Biochemist: The target is nucleoside 2-deoxyribosyltransferase from Roseobacteraceae.

Its sequence is: MKYYVSGALQGSDNLKEARAVYERAGKAIQTAGAMAYVPHTNTDPETNVSLDSHSVFRTDLDEIKKADALVVFLNEPSLGVGAEIAIALSMGKQLLPVVFSGKPYSRFVGGMLEAHGVSVQQYKTVSELEDIIAKHVSDHLAGDESQNLCNAV

The starting minibinder is: RRRRRRRRQDERALRLAAELLEYAESDEFAREAPGMSRETIEREVRNVLAYAELLEEEAEEEQ

Predicted structure:
């Protein structure tokens, strides 16, 4: 079972903090028993020979398709995250959209999620975020076991 | 069956991407992202277009 961690990777002032939170989300997924893809960890910042931006987006699209669910951060405005949400919803992936408590997020993105019956979860601390993720993974794994038991008969 | 489902999913994703591009040009987005420079917005639009191009290429491969 695979999770894709979607979050803004652009923005000059808080990029390190954002990337650290995405990595902790990835670790929370792994600790709960699923695989995690965190896009910025697959970018090679020391190699100029990332073939081109098309190849990077091809990789990310392929990972979304392999994923069973996405954790989506709405903390910063990002059309790239919006595109990944649209792709995921169109493919019927489970979404766990999260936002720091009290922080406003795009009304357009919120409307798109609401139209698909997806609720945004708020978190006040990174520890609470990790708990939200662990619960989502656990619930998803429990669903898979039920499916497997039915198929095993 | 998997190919038909994937084609419909790609078409749905492309329609949503087009709506995102219109939203990116809107006053609503400007108000929601007031600190985003025009250069950053243009780069974000290119990111959406990159995904759209990949989805179009996939639709062509299904032929």
């Amino acid at each position: 079972m695979k999770y894709y961690v979607s979050g803004a990777l652009q923005g000059s002032d808080n990029l390190k903090e954002a990337r650290a939170v995405y990595e902790r989300a990835g670790k929370a997924i792994q600790t709960a028993g699923a695989m995690a893809y965190v896009p910025h960890t697959n970018t090679d910042p020391e190699t100029n020979v990332s073939l081109d931006s098309h190849s990077v987006f091809r990789t990310d699209l392929d990972e979304i398709k392999k994923a069973d669910a996405l954790v989506v951060f709405l903390n910063e405005p990002s059309l790239g995250v919006g595109a990944e949400i649209a792709i995921a919803l169109s493919m019927g992936k489970q979404l766990l959209p999260v936002v720091f408590s009290g922080k406003p997020y795009s009304r357009f993105v919120g409307g798109m999620l609401e139209a698909h019956g997806v609720s945004v979860q708020q978190y006040k601390t990174v520890s609470e975020l990790e708990d939200i993720i662990a619960k989502h993974v656990s619930d998803h794994l429990a669903g898979d076991e039920s499916q497997n038991l039915c198929n095993a008969v | 069956r998997r190919r038909r489902r994937r084609r419909r999913q790609d078409e749905r994703a492309l329609r949503l991407a087009a709506e995102l591009l219109e939203y990116a040009e809107s006053d609503e987005f400007a108000r929601e992202a007031p600190g985003m420079s025009r250069e950053t917005i243009e780069r974000e639009v290119r990111n959406v277009l990159a995904y759209a191009e990949l989805l179009e290429e996939e639709a062509e491969e299904e032929q």

All structures, and all verdicts on whether binding rises, falls or holds, are computed rather than measured.

In which direction does the binder mutation A50→I push binding?

Structural biologist: Upward, by prediction. In helix 3, alanine reaches only target F57, whereas isoleucine also meets target S53 and H54. The larger hydrophobic side chain probably covers this patch more fully. I50 enters the parent sequence, the best design so far, on which the next trial builds.

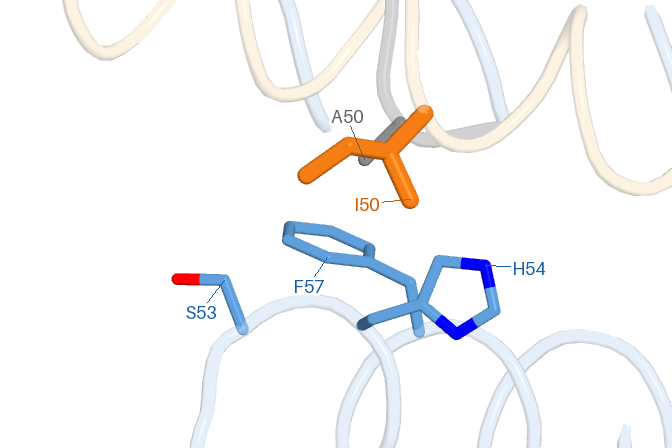
A50→I beside target S53, H54 and F57, with the old side chain gray, the new one orange and target residues blue. Only one of the repeated predictions is pictured each time, with dashes for its possible hydrogen bonds; the discussion ignores those that don't recur across predictions.

Biochemist: With E44→Q, would the binder hold the target more firmly?

Structural biologist: Yes, more firmly in the model. Both versions of this helix 3 residue lie against target L79 and hydrogen-bond to its backbone. A neutral amide may cost less to bury beside a leucine than a carboxylate does. Elsewhere, binder Q9 and A13 pick up target M91 and I87, respectively. Q44 is kept.

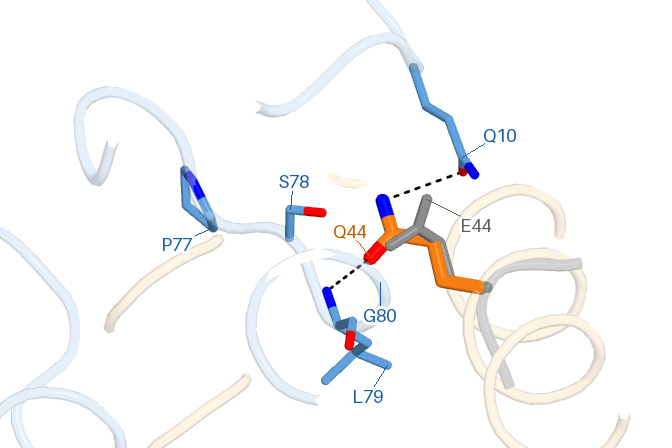
E44→Q among target Q10, P77, S78, L79 and G80.

Biochemist: Is E28→K an upgrade?

Structural biologist: No, a large predicted downgrade. E28, in helix 2, grazes target R107 and F108. Lysine might be repelled by that arginine, but this variant cannot be placed reliably on the target, so the explanation is tentative.

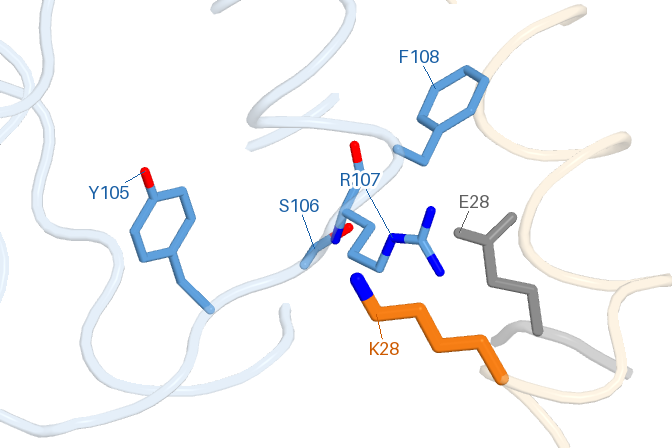
E28→K near target Y105, S106, R107 and F108, with the variant laid onto the earlier pose.

Biochemist: Does D10→R/E19→A/V45→K leave binding intact?

Structural biologist: Yes, and it improves predicted binding. In helix 1, A19 settles against target F108, which glutamate only skimmed, while R10 gives up aspartate's faint contact with target M91. In helix 3, K45 brushes target L79 as valine did. A methyl group plausibly suits the aromatic ring, but this trial alone cannot assign credit. All three are carried forward.

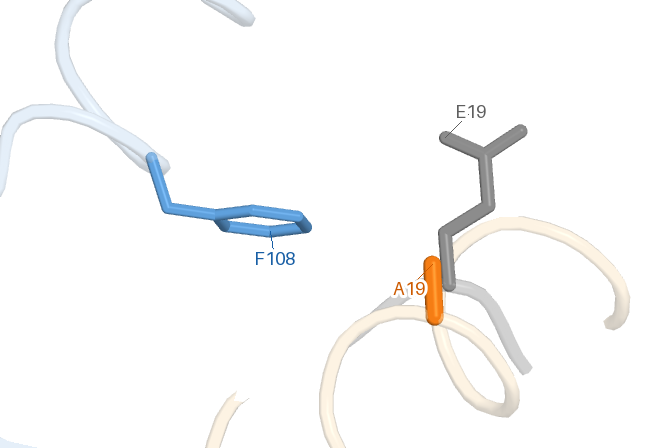
E19→A beside target F108.

Biochemist: After L54→T, does the binder attach better than before?

Structural biologist: No, it is predicted to attach far less well. From helix 3, leucine spans target F57, R58 and L61; threonine retains only L61. It is probably too short and polar for this surface, and it favors helices less. L54 stays.

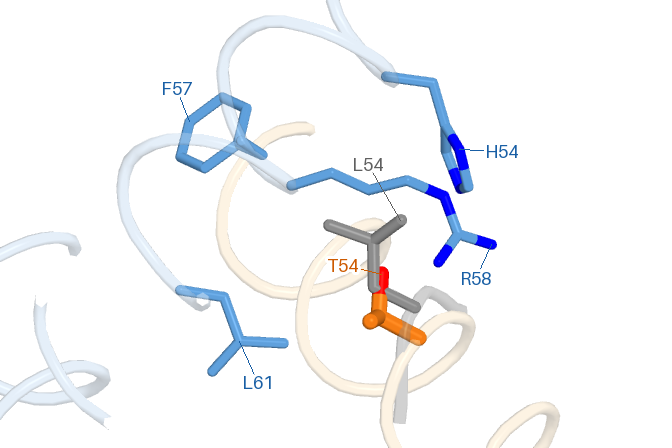
L54→T with target H54, F57, R58 and L61.

Biochemist: Which way does L49→R move binding?

Structural biologist: Upward, as computed. Neither residue at this helix 3 position keeps contact with the target, although binder L20 gains target L79 and binder L54 gains target H54. Arginine may suit an exposed site better, but any effect looks indirect. R49 joins the parent sequence.

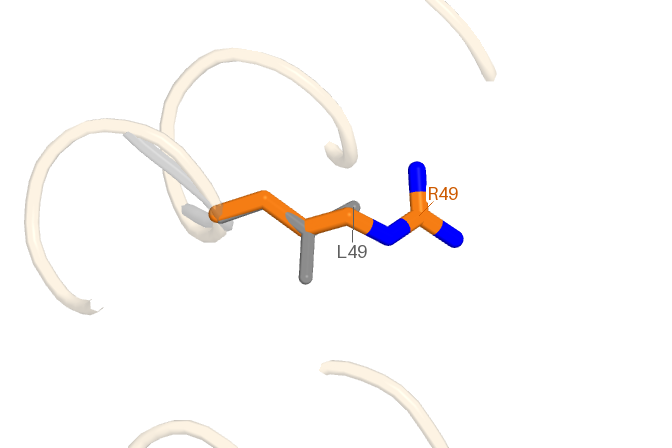
L49→R, with no target residue close enough to draw.

Biochemist: Would Y23→N/E28→K/L54→F give a firmer hold?

Structural biologist: No, a much weaker predicted hold. In helix 1, N23 keeps target F108 but loses tyrosine's contact with target L79 and its hydrogen bond to target S106. K28 forfeits the salt bridge that E28 makes to target R107 in the current parent sequence. F54 leaves target H54 and R58 for K65, I87 and M91, suggesting a shifted fit. Any of these could contribute, and none is kept.

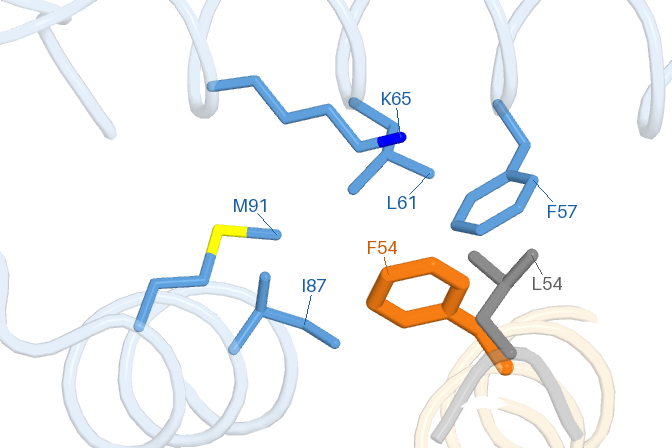
L54→F with target F57, L61, K65, I87 and M91, the old binder laid onto the new pose.

Biochemist: Is Q9→W/Y23→V/E53→L an upgrade?

Structural biologist: No, a steep downgrade in the model. In helix 1, W9 still meets target M91 but loses glutamine's hydrogen bond to that backbone and its contact with target S90. V23 merely grazes target L79, abandoning target F108 and S106. In helix 3, L53 loses a light touch on target H54. The lost hydrogen bonds and aromatic packing may matter, but their effects are inseparable here. The set is dropped.

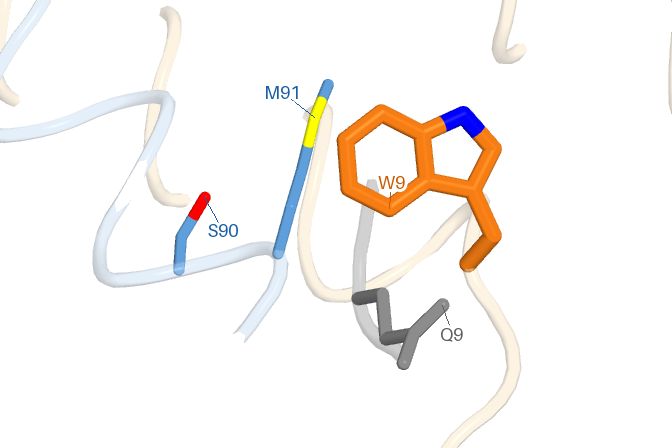
Q9→W by target S90 and M91, the old binder laid onto the new pose.

Biochemist: Does A33→L leave binding intact?

Structural biologist: No, it severely impairs predicted binding. This loop position rests on target P77 either way, so the contacts do not explain the drop. Perhaps the loop has room only for a small side chain. A33 stays.

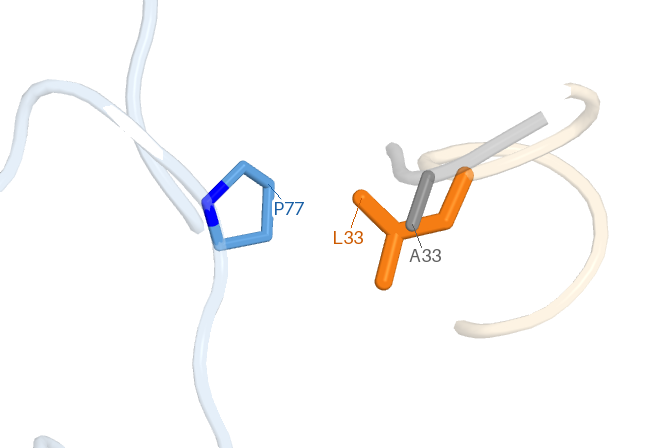
A33→L beside target P77.

Biochemist: Can you say whether the binder attaches better after A19→E?

Structural biologist: It is expected to attach less well. Restoring glutamate removes the contact with target F108, and helix 1 rearranges: binder Q9 and R12 leave target S90, while binder L16 and L20 gain target I87. This isolated reversal supports a contribution from alanine, probably because it suits the nonpolar ring better than a charge does. A19 stays.

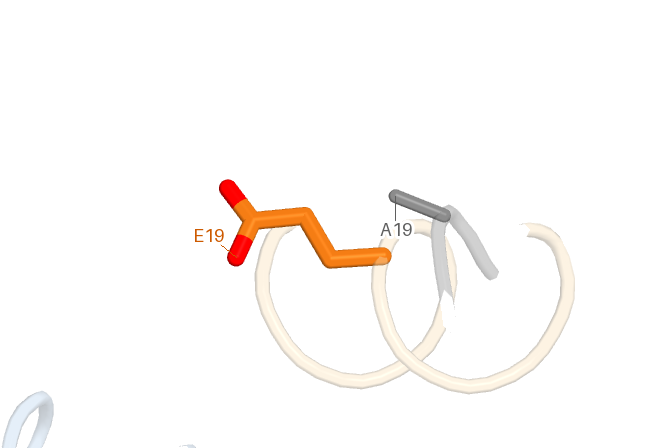
A19→E, the old binder laid onto the new pose, with no target residue close enough to draw.

Biochemist: In which direction does E11→I push binding?

Structural biologist: Upward, by prediction. Neither side chain at this helix 1 position steadily engages the target. Binder E58 gains packing against target K65, but binder R10 also approaches that like charge, so the contacts offer no clear explanation. I11 is carried forward.

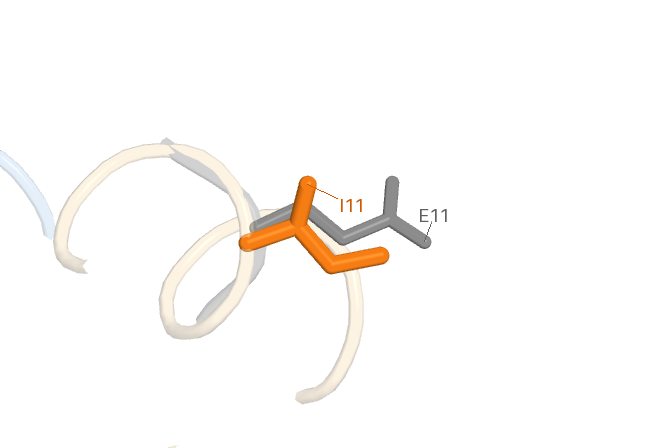
E11→I, with no target residue near enough to show.

Biochemist: With A33→L in this updated parent sequence, would the binder hold more firmly?

Structural biologist: No, again far less firmly in the model. Leucine still touches target P77, but this time binder M36 loses its own contact with that proline. That fits the idea of a crowded loop, and alanine remains.

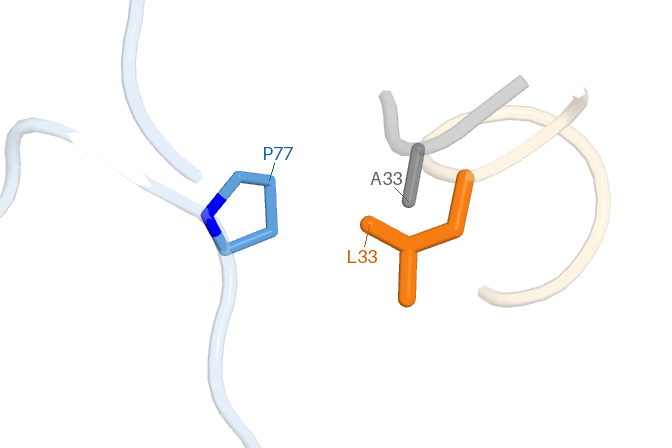
A33→L next to target P77.

Biochemist: Is R2→E an upgrade?

Structural biologist: No, a predicted downgrade. Near the start of helix 1, neither residue has a lasting target contact. The salt bridge from binder E58 to target R58 disappears, but how the charge reversal would cause that is unclear. R2 stays.

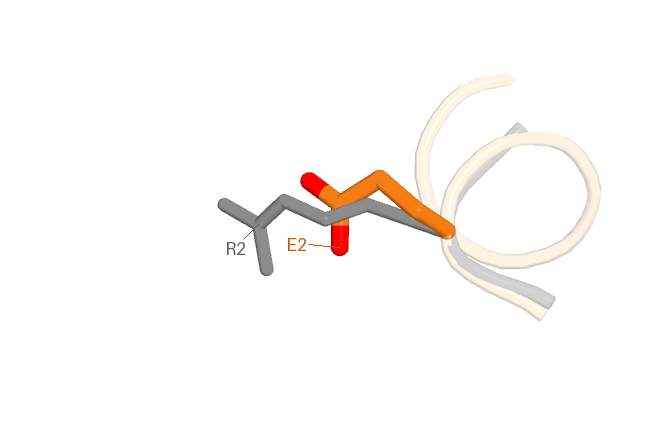
R2→E, with no target residue within drawing range.

Biochemist: Does binding survive A13→T intact?

Structural biologist: No, computed binding falls sharply. In helix 1, alanine nestles against target I87 while its backbone hydrogen-bonds to target S90. Threonine loses both interactions, and binder Q9 leaves target S90 and M91. A branched side chain probably prevents the helix from approaching so closely. A13 is retained.

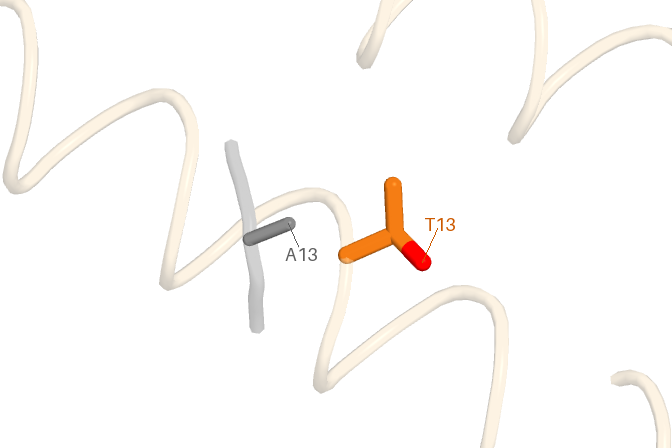
A13→T, the old binder laid onto the new pose, with no target residue near enough to show.

Biochemist: After M36→L, does the binder attach better?

Structural biologist: No, far less well by prediction. The loop methionine lies against target P77, whereas leucine meets target G11 instead. Both are hydrophobic, so methionine's reach and flexibility seem to be what counts. M36 stays.

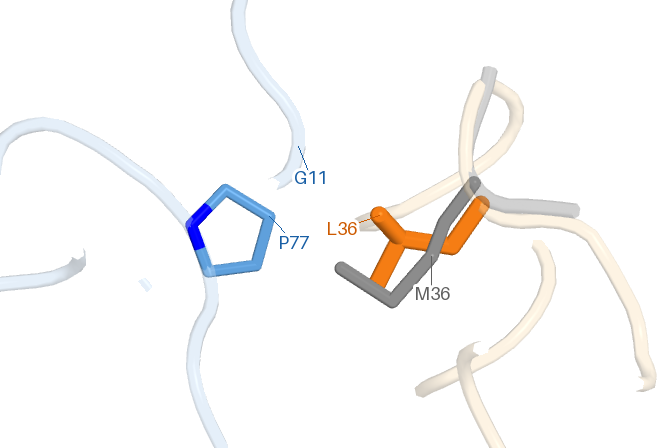
M36→L with target G11 and P77.

Biochemist: Where does Q9→L/A13→R/A19→M send binding?

Structural biologist: Steeply downward in the model. L9 lets go of target S90 and M91. R13 only skims target M91, losing alanine's contacts with target I87 and S90, and M19 trades target F108 for A86. Helix 1 appears displaced. Crowding at position 13 would agree with the threonine result, though the blame cannot be divided. None is kept.

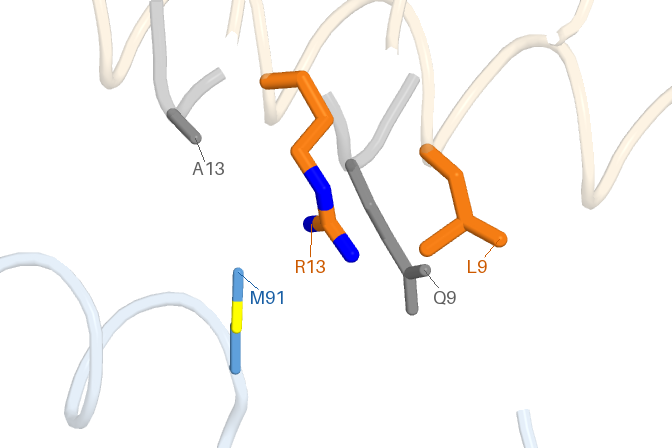
A13→R and Q9→L near target M91, the old binder laid onto the new pose.

Biochemist: Would the binder grip more firmly with R12→S/A33→L/M36→L?

Structural biologist: No, the predicted grip is much weaker. In helix 1, the short S12 scarcely reaches target S90, where arginine rested. L33 keeps target P77, while L36 again moves to target G11. Each loop mutation fares badly alone, so this says little about serine itself. The parent sequence stands.

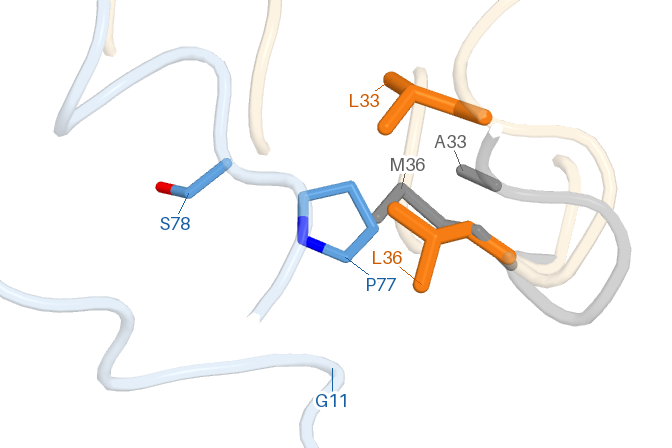
A33→L and M36→L with target G11, P77 and S78.

Biochemist: Is D27→P an upgrade?

Structural biologist: No, a downgrade as computed. Neither residue at this helix 2 position holds onto the target, yet binder E58 loses its salt bridge to target R58 and its packing against target K65. Proline's rigid backbone may alter the binder's shape, though the contacts do not establish that. D27 stays.

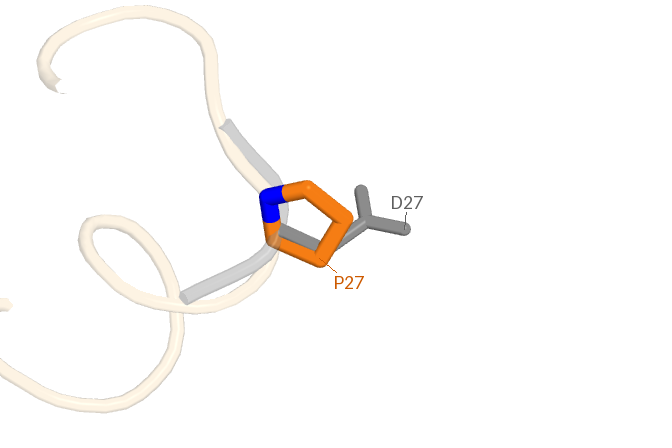
D27→P, with no target residue close enough to draw.

Biochemist: Does K45→V leave binding intact?

Structural biologist: No, it greatly impairs predicted binding. Both residues just brush target L79, and the other contacts are unchanged, leaving the cause unexplained. Still, this isolated reversal shows that the model favors lysine in the current parent sequence, so K45 stays.

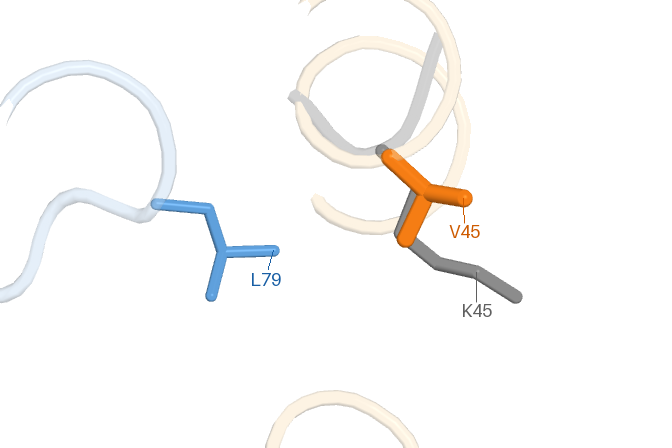
K45→V beside target L79.

Biochemist: Which design comes out best overall?

Structural biologist: The one carrying D10→R/E11→I/E19→A/E44→Q/V45→K/L49→R/A50→I. It is predicted to bind far better than the start, with a confidently modelled interface.

Its sequence is: RRRRRRRRQRIRALRLAAALLEYAESDEFAREAPGMSRETIERQKRNVRIYAELLEEEAEEEQ

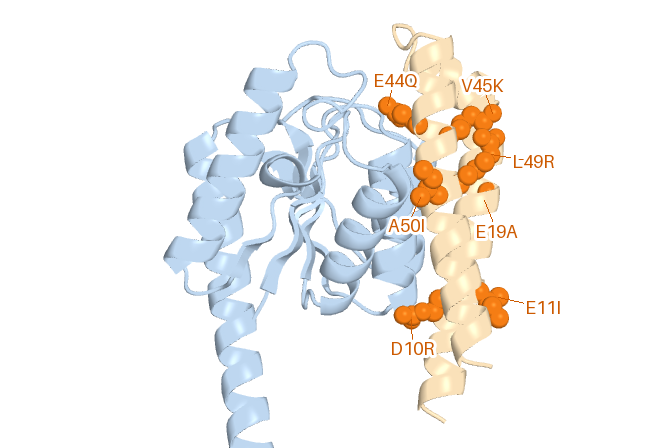
The whole final complex, with the target pale blue, the binder pale orange and side chains that differ from the start as orange spheres.

Biochemist: What does this target want from a binder?

Structural biologist: The predictions favor a hydrophobic center with polar contacts around it. On helix 3, the substantial side chains of binder I50, Y51, L54 and L55 cover the target patch formed by F57, L61 and I87, and Y51 hydrogen-bonds to target E84. At the rim, acidic binder E57 and E58 pair with target R58, E58 also with target K65, and binder R43 with target E46.

Binder L20 and Y23 cover target L79 and F108, with the tyrosine hydrogen-bonding to target S106. Neutral binder Q44 is preferred to glutamate against the target L79 backbone. Small residues are favored at binder A13, A19 and A33, facing target I87, F108 and P77, respectively, and flexible binder M36 also reaches that proline.

The predictions argue against enlarging binder positions 13 or 33, putting leucine at 36 or threonine at 54, returning an acid to 19, or placing lysine at 28 near target R107. They also favor binder R2, I11, D27, K45 and R49, which have little or no target contact, so a position away from the interface is not necessarily free to change.